Shaping a nanobody against a bitter gourd protease inhibitor

A protein surface that mixes small hydrophobic side chains, charged groups and exposed backbone poses a chemical problem: a binder must cover the greasy parts while replacing the hydrogen bonds that polar groups lose when water is displaced. The Glu S.griseus protease inhibitor from Momordica charantia presented such a site, built mostly of loops and helices.

The target sequence was: SQCQGKRSWPQLVGSTGAAAKAVIERENPRVRAVIVRVGSPVTADFRCDRVRVWVTERGIVARPPAIG

The starting binder, a 125-residue nanobody, was: QVQLQESGGGLVQPGGSLRLSCAASGFTFSDYVMSWVRQAPGEGREWVSYIFWDGKYTYYADSVKGRFTIARDNVKNTLYLLMDSLKSDDTAVYYCARRGILRDPSDDPDRLIVWGQGTQVTVSS

Here is the predicted structure of the unmutated complex.
């Protein structure tokens, strides 16, 4: 019931979303990284198996990715 | 010969304010995400804030949100951190850092970061 493994990737801010997704899923194989454009509506739930990767219009990670 | 030189640190009372500056040279400043990182004695580094090349996107750690403001001047190639309502927990060496752009996931994103020398901020009575 508790989230397992690495939980956040602040070092990925400024990386491309594609590279960030690959690193996240490699470093914690229990999660899926989901690319989301900053400003997009998202569900308000919490999931241990999801990392939202918020990207700019240029596809660059704008926030530290984290489980949630 | 990428260089980042911080200044503006010092001793301040709780509740006080400081403005940190970071002079950048040796690269096209306006191409990069810039950040402030701090390290308190005996602790790991904490990413404090980020600002994107055009200033459009900013981010703050929860510990400083509402009290710190990051800014950049792409004409003067300078990064700033305005620190208000300082607390003893804010005591640390503050580093300016240029973020690398990780494009190849097999690379180490930490190796792409360029660090400044650091400036000491001390908040005590």
């Amino acid at each position: 019931s508790q989230c397992q493994g690495k939980r956040s990737w602040p070092q990925l801010v400024g990386s491309t979303g594609a590279a960030a997704k690959a690193v996240i899923e490699r470093e914690n194989p229990r999660v899926r990284a989901v690319i989301v454009r900053v400003g997009s509506p998202v569900t308000a739930d919490f999931r241990c198996d999801r990392v939202r990767v918020w990207v700019t219009e240029r596809g660059i990670v704008a926030r530290p990715p984290a489980i949630g | 010969q990428v260089q980042l030189q911080e200044s503006g640190g010092g001793l301040v009372q709780p509740g006080g304010s400081l403005r940190l500056s970071c002079a950048a040279s040796g690269f096209t400043f306006s191409d990069y995400v810039m950040s402030w990182v701090r390290q308190a004695p005996g602790e790991g580094r904490e990413w404090v804030s980020y600002i994107f090349w055009d200033g459009k996107y900013t981010y703050y750690a929860d510990s400083v949100k509402g009290r710190f403001t990051i800014a950049r001047d792409n004409v003067k190639n300078t990064l700033y951190l305005l620190m208000d309502s300082l607390k003893s927990d804010d005591t640390a060496v503050y580093y300016c850092a240029r973020r690398g752009i990780l494009r190849d996931p097999s690379d180490d994103p930490d190796r792409l970061i360029v660090w400044g020398q650091g400036t000491q901020v001390t908040v005590s009575s």

Every structure and outcome here came from computation, and no affinity was measured. Numbering runs sequentially along each chain and follows no antibody scheme. Each round made one substitution in the binder and compared it with the running best, initially the starting design, which could not be placed reliably on the target.

Round 1 tested Gly100 to Tyr, and predicted binding held about level. This added a large aromatic ring to CDR3, the binder's third variable loop, but neither version had a dependable placement from which to read contacts.

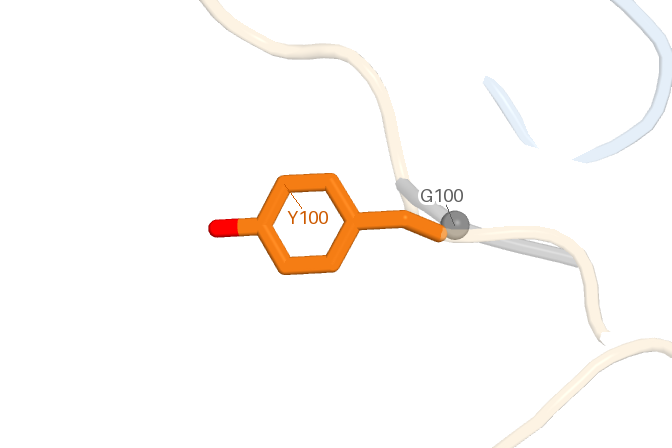
Gly100 to Tyr, with the old side chain gray and the new orange; target residues, blue in close-ups, are too distant to be drawn here. Throughout, dashed lines are the polar contacts of just the one model drawn; a bond that most other predictions lack is treated as absent in the text.

In round 2, the Asp110 to Asn variant, modelled with the target, seemed no different as a binder. It removed a negative charge from CDR3 while keeping the shape, and the binding geometry remained uncertain.

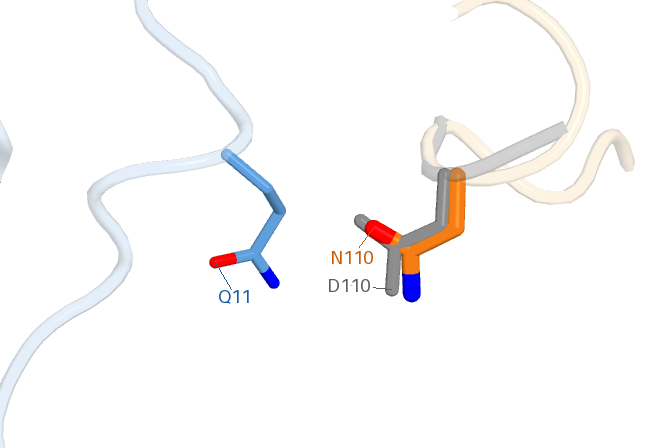
Asp110 to Asn, beside target Gln11.

Under Ile101 to Val in round 3, predicted binding improved. With this CDR3 side chain one carbon shorter, the binder took up a credible position, with Val101 resting against target Ser15. The smaller branched residue may have fitted more easily beside that target loop. Val101 was carried forward.

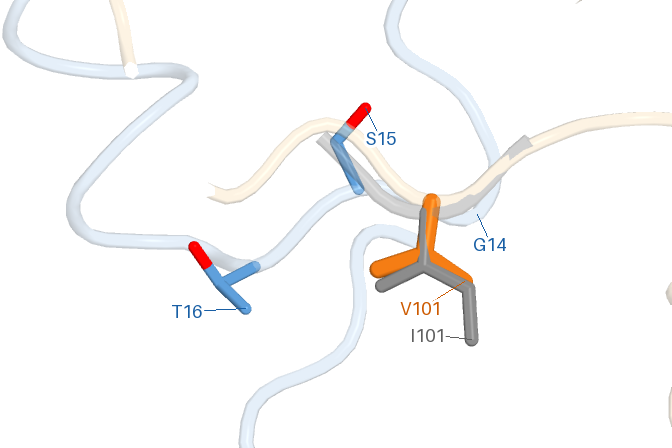
Ile101 to Val, with target Gly14, Ser15 and Thr16.

Changing Leu102 to Thr in round 4 left a weaker predicted binder. This CDR3 leucine had lain against target Ser15 and Ala19, its backbone hydrogen-bonded to that of target Thr16. With threonine the placement became uncertain, suggesting that a short, polar side chain could not replace leucine's hydrophobic reach.

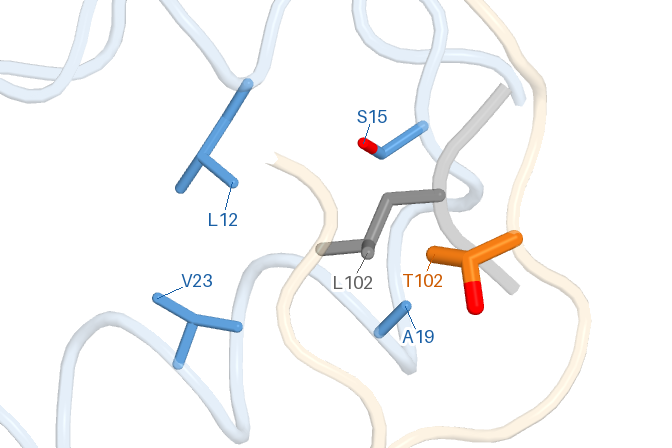
Leu102 to Thr, with target Leu12, Ser15, Ala19 and Val23.

In round 5, Val101 to His left the modelled hold on the target looser than that of the running best. Valine's contact with target Ser15 gave way to a poorly defined complex, perhaps because the imidazole ring was too bulky there.

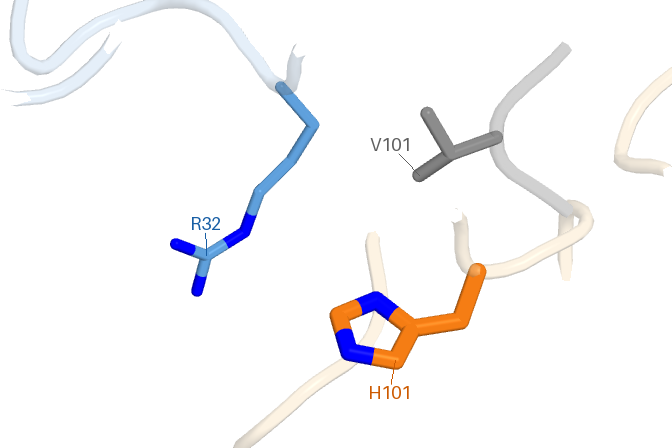
Val101 to His near target Arg32, with the old binder overlaid on the new pose.

Under Val101 to Tyr in round 6, the computed interface became weaker. Again, no reliable arrangement replaced the packing against target Ser15. Valine had now outperformed isoleucine, histidine and tyrosine, all larger, which pointed to limited room at this position.

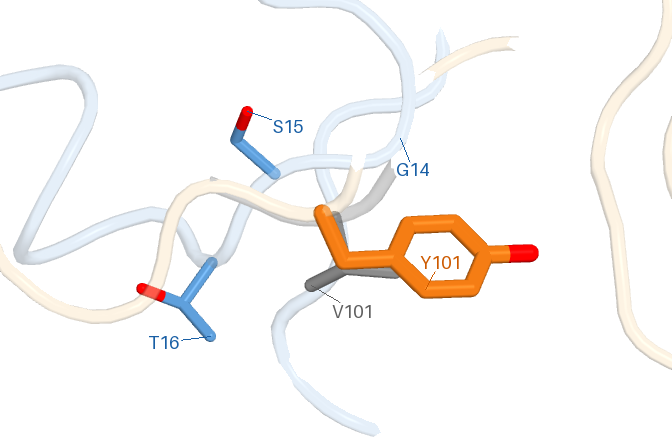
Val101 to Tyr, with target Gly14, Ser15 and Thr16.

Round 7 tested Gly100 to Leu, and predicted binding held. Glycine had grazed target Gly14, whereas leucine found no lasting partner. Binder Arg99 gained packing with target Leu12 and Val13 and a hydrogen bond to target Ser15, but binder Phe52 and Tyr57 lost touch with target Thr56 and Val38, respectively. The shifts may have cancelled, and Gly100 stayed.

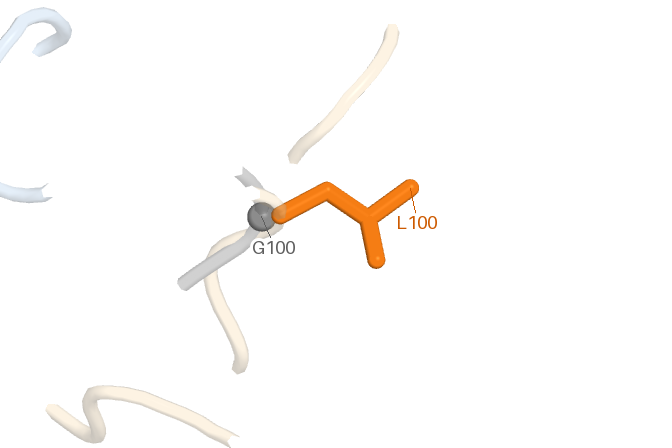
Gly100 to Leu, with no target residue near enough to draw.

In round 8, the modelled Pro109 to Phe variant seemed about as good as the running best. The CDR3 proline had touched target Gln11, and the larger ring also reached target Leu12. Binder Trp47 and Arg99 gained packing, but Phe52, Trp53 and Tyr57 in CDR2 lost contacts with target Thr56, Ile60 and Val38. One side of the interface apparently gained at the other's expense, and Pro109 stayed.

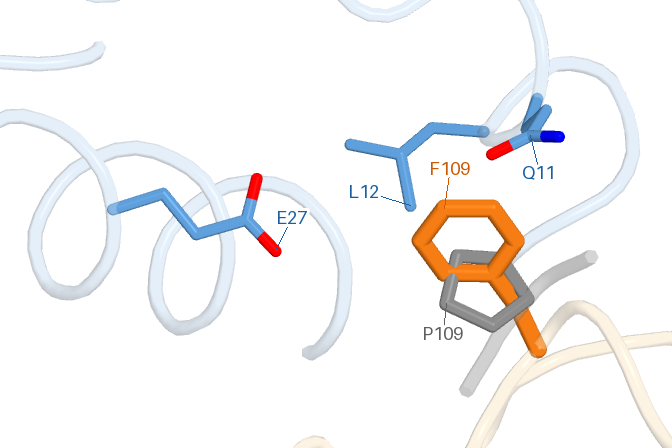
Pro109 to Phe, with target Gln11, Leu12 and Glu27.

Under Tyr57 to His in round 9, predicted binding was impaired. The CDR2 tyrosine had leaned on target Val38 and Thr56 and hydrogen-bonded to target Glu57. Histidine left the docking uncertain, plausibly because its smaller ring could not supply both the packing and the reach of the phenol.

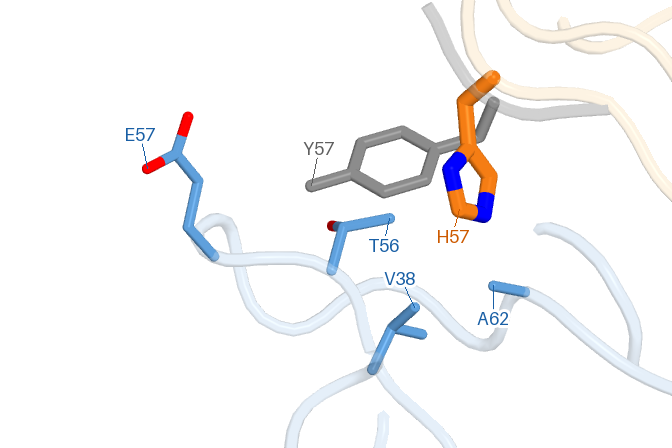
Tyr57 to His, with target Val38, Thr56, Glu57 and Ala62.

Changing Arg103 to Pro in round 10 left a roughly equal predicted binder. The CDR3 arginine had only brushed target Thr16 and Ala19. The proline variant could not be placed with confidence, so contacts did not explain the tie, and it was not kept.

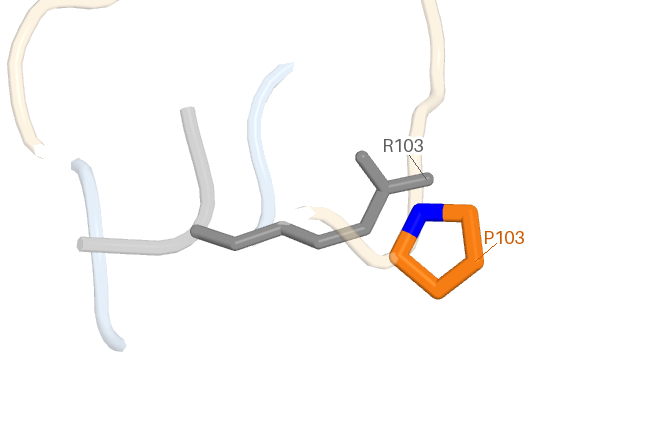
Arg103 to Pro, with the old binder overlaid on the new pose and no target residue in drawing range.

In round 11, Arg99 to Gln left the modelled hold far tighter. The CDR3 arginine had hydrogen-bonded to the backbone of target Pro10, Gln11 and Val13 and packed against Gln11. Glutamine kept the bonds to Pro10 and Val13, while binder Val33 and Ile113 gained packing on target Gly14 and Gln11, respectively. A neutral amide probably satisfied this backbone without the cost of burying a charge. Gln99 joined Val101 in the running best.

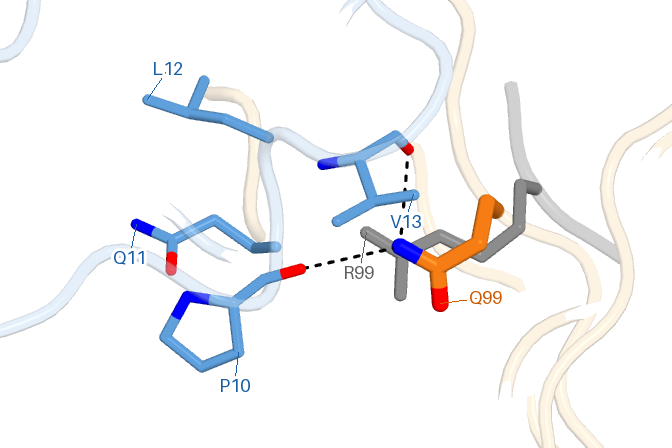
Arg99 to Gln, with target Pro10, Gln11, Leu12 and Val13.

Under Asp107 to Gly in round 12, the computed interface became far weaker. The aspartate had made only glancing contact with target Arg26, too little to explain why the whole placement became unreliable. Glycine may have loosened CDR3 or removed a helpful charge attraction.

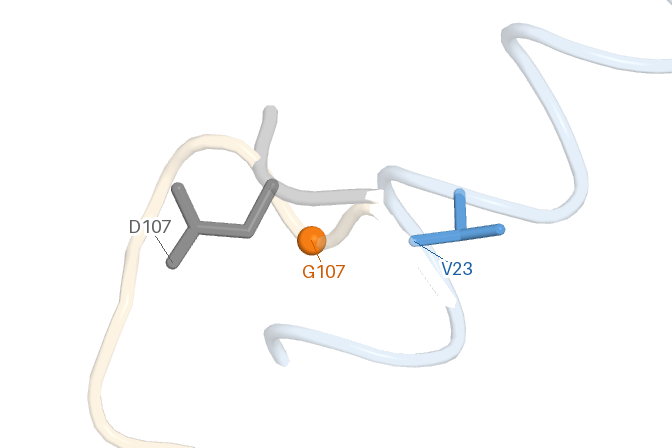
Asp107 to Gly near target Val23, with the old binder overlaid on the new pose.

Round 13 tested Gln99 to Asn, and predicted binding worsened. The shorter amide still bonded to the backbone of target Val13 but no longer to that of Pro10. Despite new packing elsewhere on target Pro10 and Val23, binder Leu102 lost its backbone pairing with target Thr16, and contacts with target Ile60 and Ala19 were lost. Glutamine's extra methylene seemed necessary to span the site.

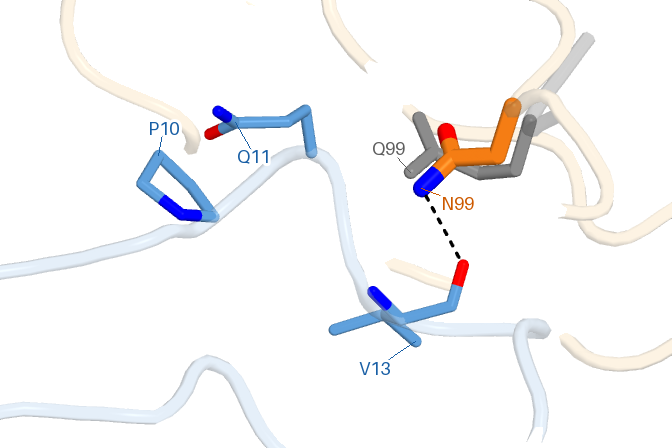
Gln99 to Asn, with target Pro10, Gln11 and Val13.

In round 14, the modelled Gln99 to Glu variant seemed a far weaker binder. It docked differently, with Glu99 against target Val42 and Thr43 and bonded to the backbone of target Ala44. Glutamate matches glutamine in length, but it is charged and cannot donate hydrogen bonds to backbone carbonyls, which likely made the original site unsuitable.

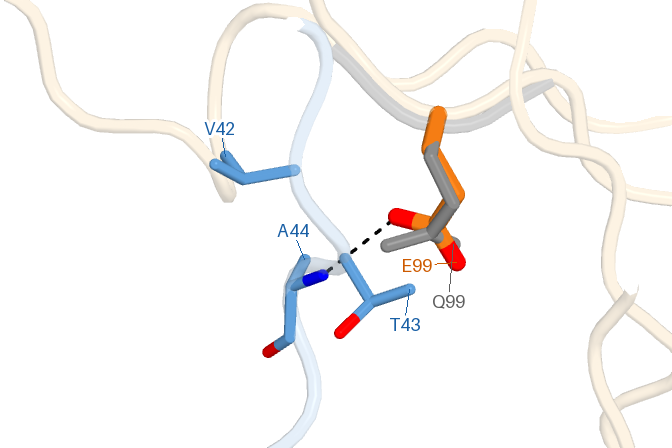
Gln99 to Glu near target Val42, Thr43 and Ala44, with the old binder overlaid on the new pose.

Under Arg111 to Lys in round 15, predicted binding was preserved. This CDR3 position kept its positive charge, and neither residue engaged the target consistently. Binder Leu102 gained contact with target Val23 without evident benefit, and Arg111 stayed.

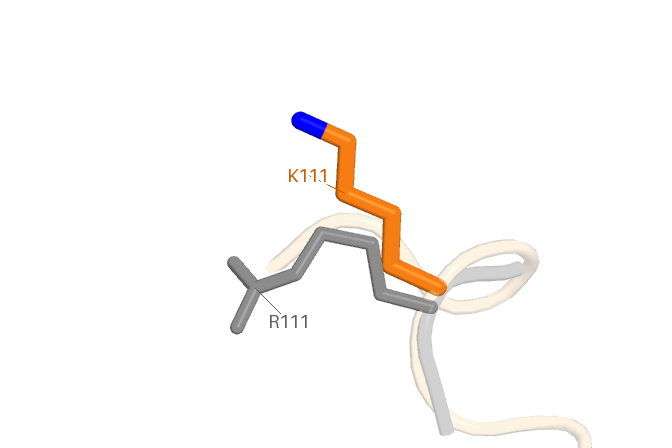
Arg111 to Lys, with no target residue close enough to show.

Changing Tyr57 to Val in round 16 left a weaker predicted binder. Tyrosine had packed against target Thr56 and bonded to target Glu57, while valine made no persistent contact. As with histidine, the result suggested a need for the long, hydroxyl-tipped ring.

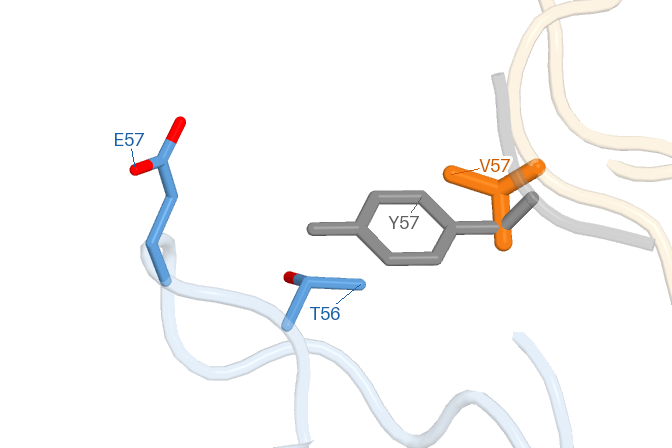
Tyr57 to Val, with target Thr56 and Glu57.

In round 17, Asp104 to Leu left the modelled hold far looser. The aspartate had merely skimmed target Ala19, yet with leucine no trustworthy arrangement emerged. Direct contacts did not account for this, though the carboxylate may have helped to shape CDR3.

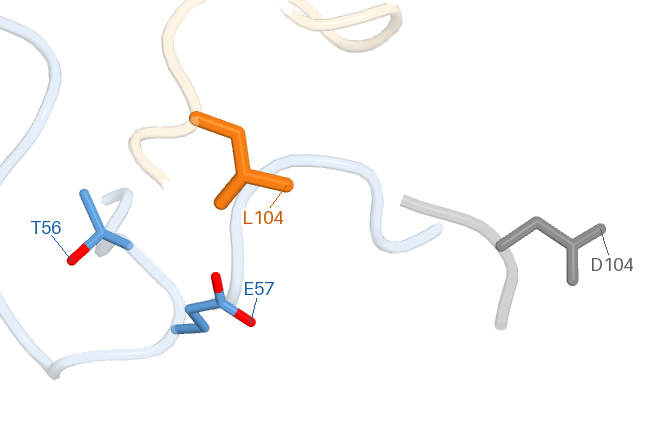
Asp104 to Leu near target Thr56 and Glu57, with the old binder overlaid on the new pose.

Under Arg103 to Ile in round 18, the computed interface became slightly stronger. Isoleucine touched target Thr16 and Ala19 as lightly as arginine had, while binder Leu102 gained packing on target Val23. That contact had also appeared in round 15 without benefit, so it was an incomplete explanation; the branched side chain may have steadied the loop. Ile103 was carried forward.

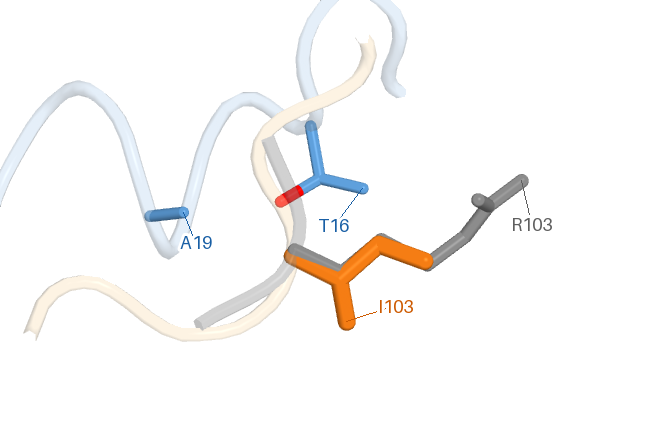
Arg103 to Ile, with target Thr16 and Ala19.

Round 19 tested Leu102 to His, and predicted binding worsened. Histidine kept contact with target Ser15 and Val23 and reached target Leu12, but lost the packing on target Ala19 and the hydrogen bonding to target Thr16. Among other shifts, binder Asp108 came near the similarly charged target Glu27. As with threonine, a polar residue seemed a poor match for this hydrophobic patch.

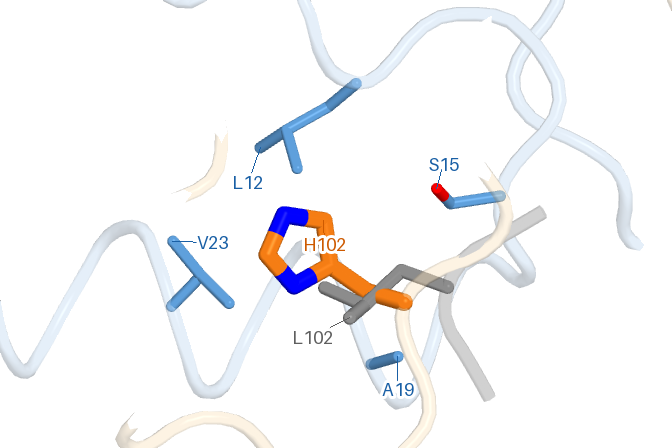
Leu102 to His, with target Leu12, Ser15, Ala19 and Val23.

The best design overall came from round 18 and combined Ile101 to Val, Arg99 to Gln and Arg103 to Ile. It was predicted to bind far better than the start, with a confidently modelled interface.

Its sequence was: QVQLQESGGGLVQPGGSLRLSCAASGFTFSDYVMSWVRQAPGEGREWVSYIFWDGKYTYYADSVKGRFTIARDNVKNTLYLLMDSLKSDDTAVYYCARQGVLIDPSDDPDRLIVWGQGTQVTVSS

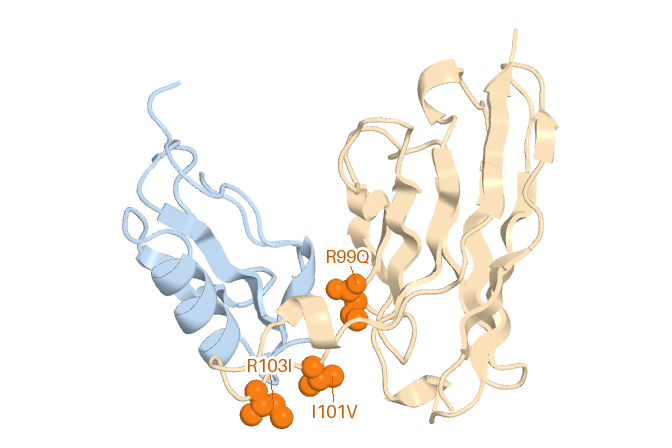
The final complex, with the target pale blue, the binder pale orange and side chains that differ from the start as orange spheres.

The predictions favored a binder whose CDR3 met the target's exposed backbone with a neutral amide of sufficient length at position 99, where glutamine outperformed arginine, asparagine and glutamate. They favored a small valine at 101 and a hydrophobic leucine at 102, which covered target Ala19 and Val23 while its backbone bonded to target Ser15 and Thr16. Isoleucine at 103 added a little.

Aromatic residues carried much of the remaining interface. Binder Trp47 and Tyr50 gathered around target Pro10, binder Phe52 and Trp53 met target Ile60, and binder Tyr59 lay on target Arg63 and Pro64, though none of these was varied. At binder position 57, facing target Val38 and Thr56, tyrosine was preferred. The substitutions tried at binder positions 100, 109, 110 and 111 made little difference. The predictions argued against charge or a shorter amide at 99, bulk at 101, polar residues at 102 and smaller ones at 57, and for keeping binder Asp104 and Asp107, however lightly they touched the target.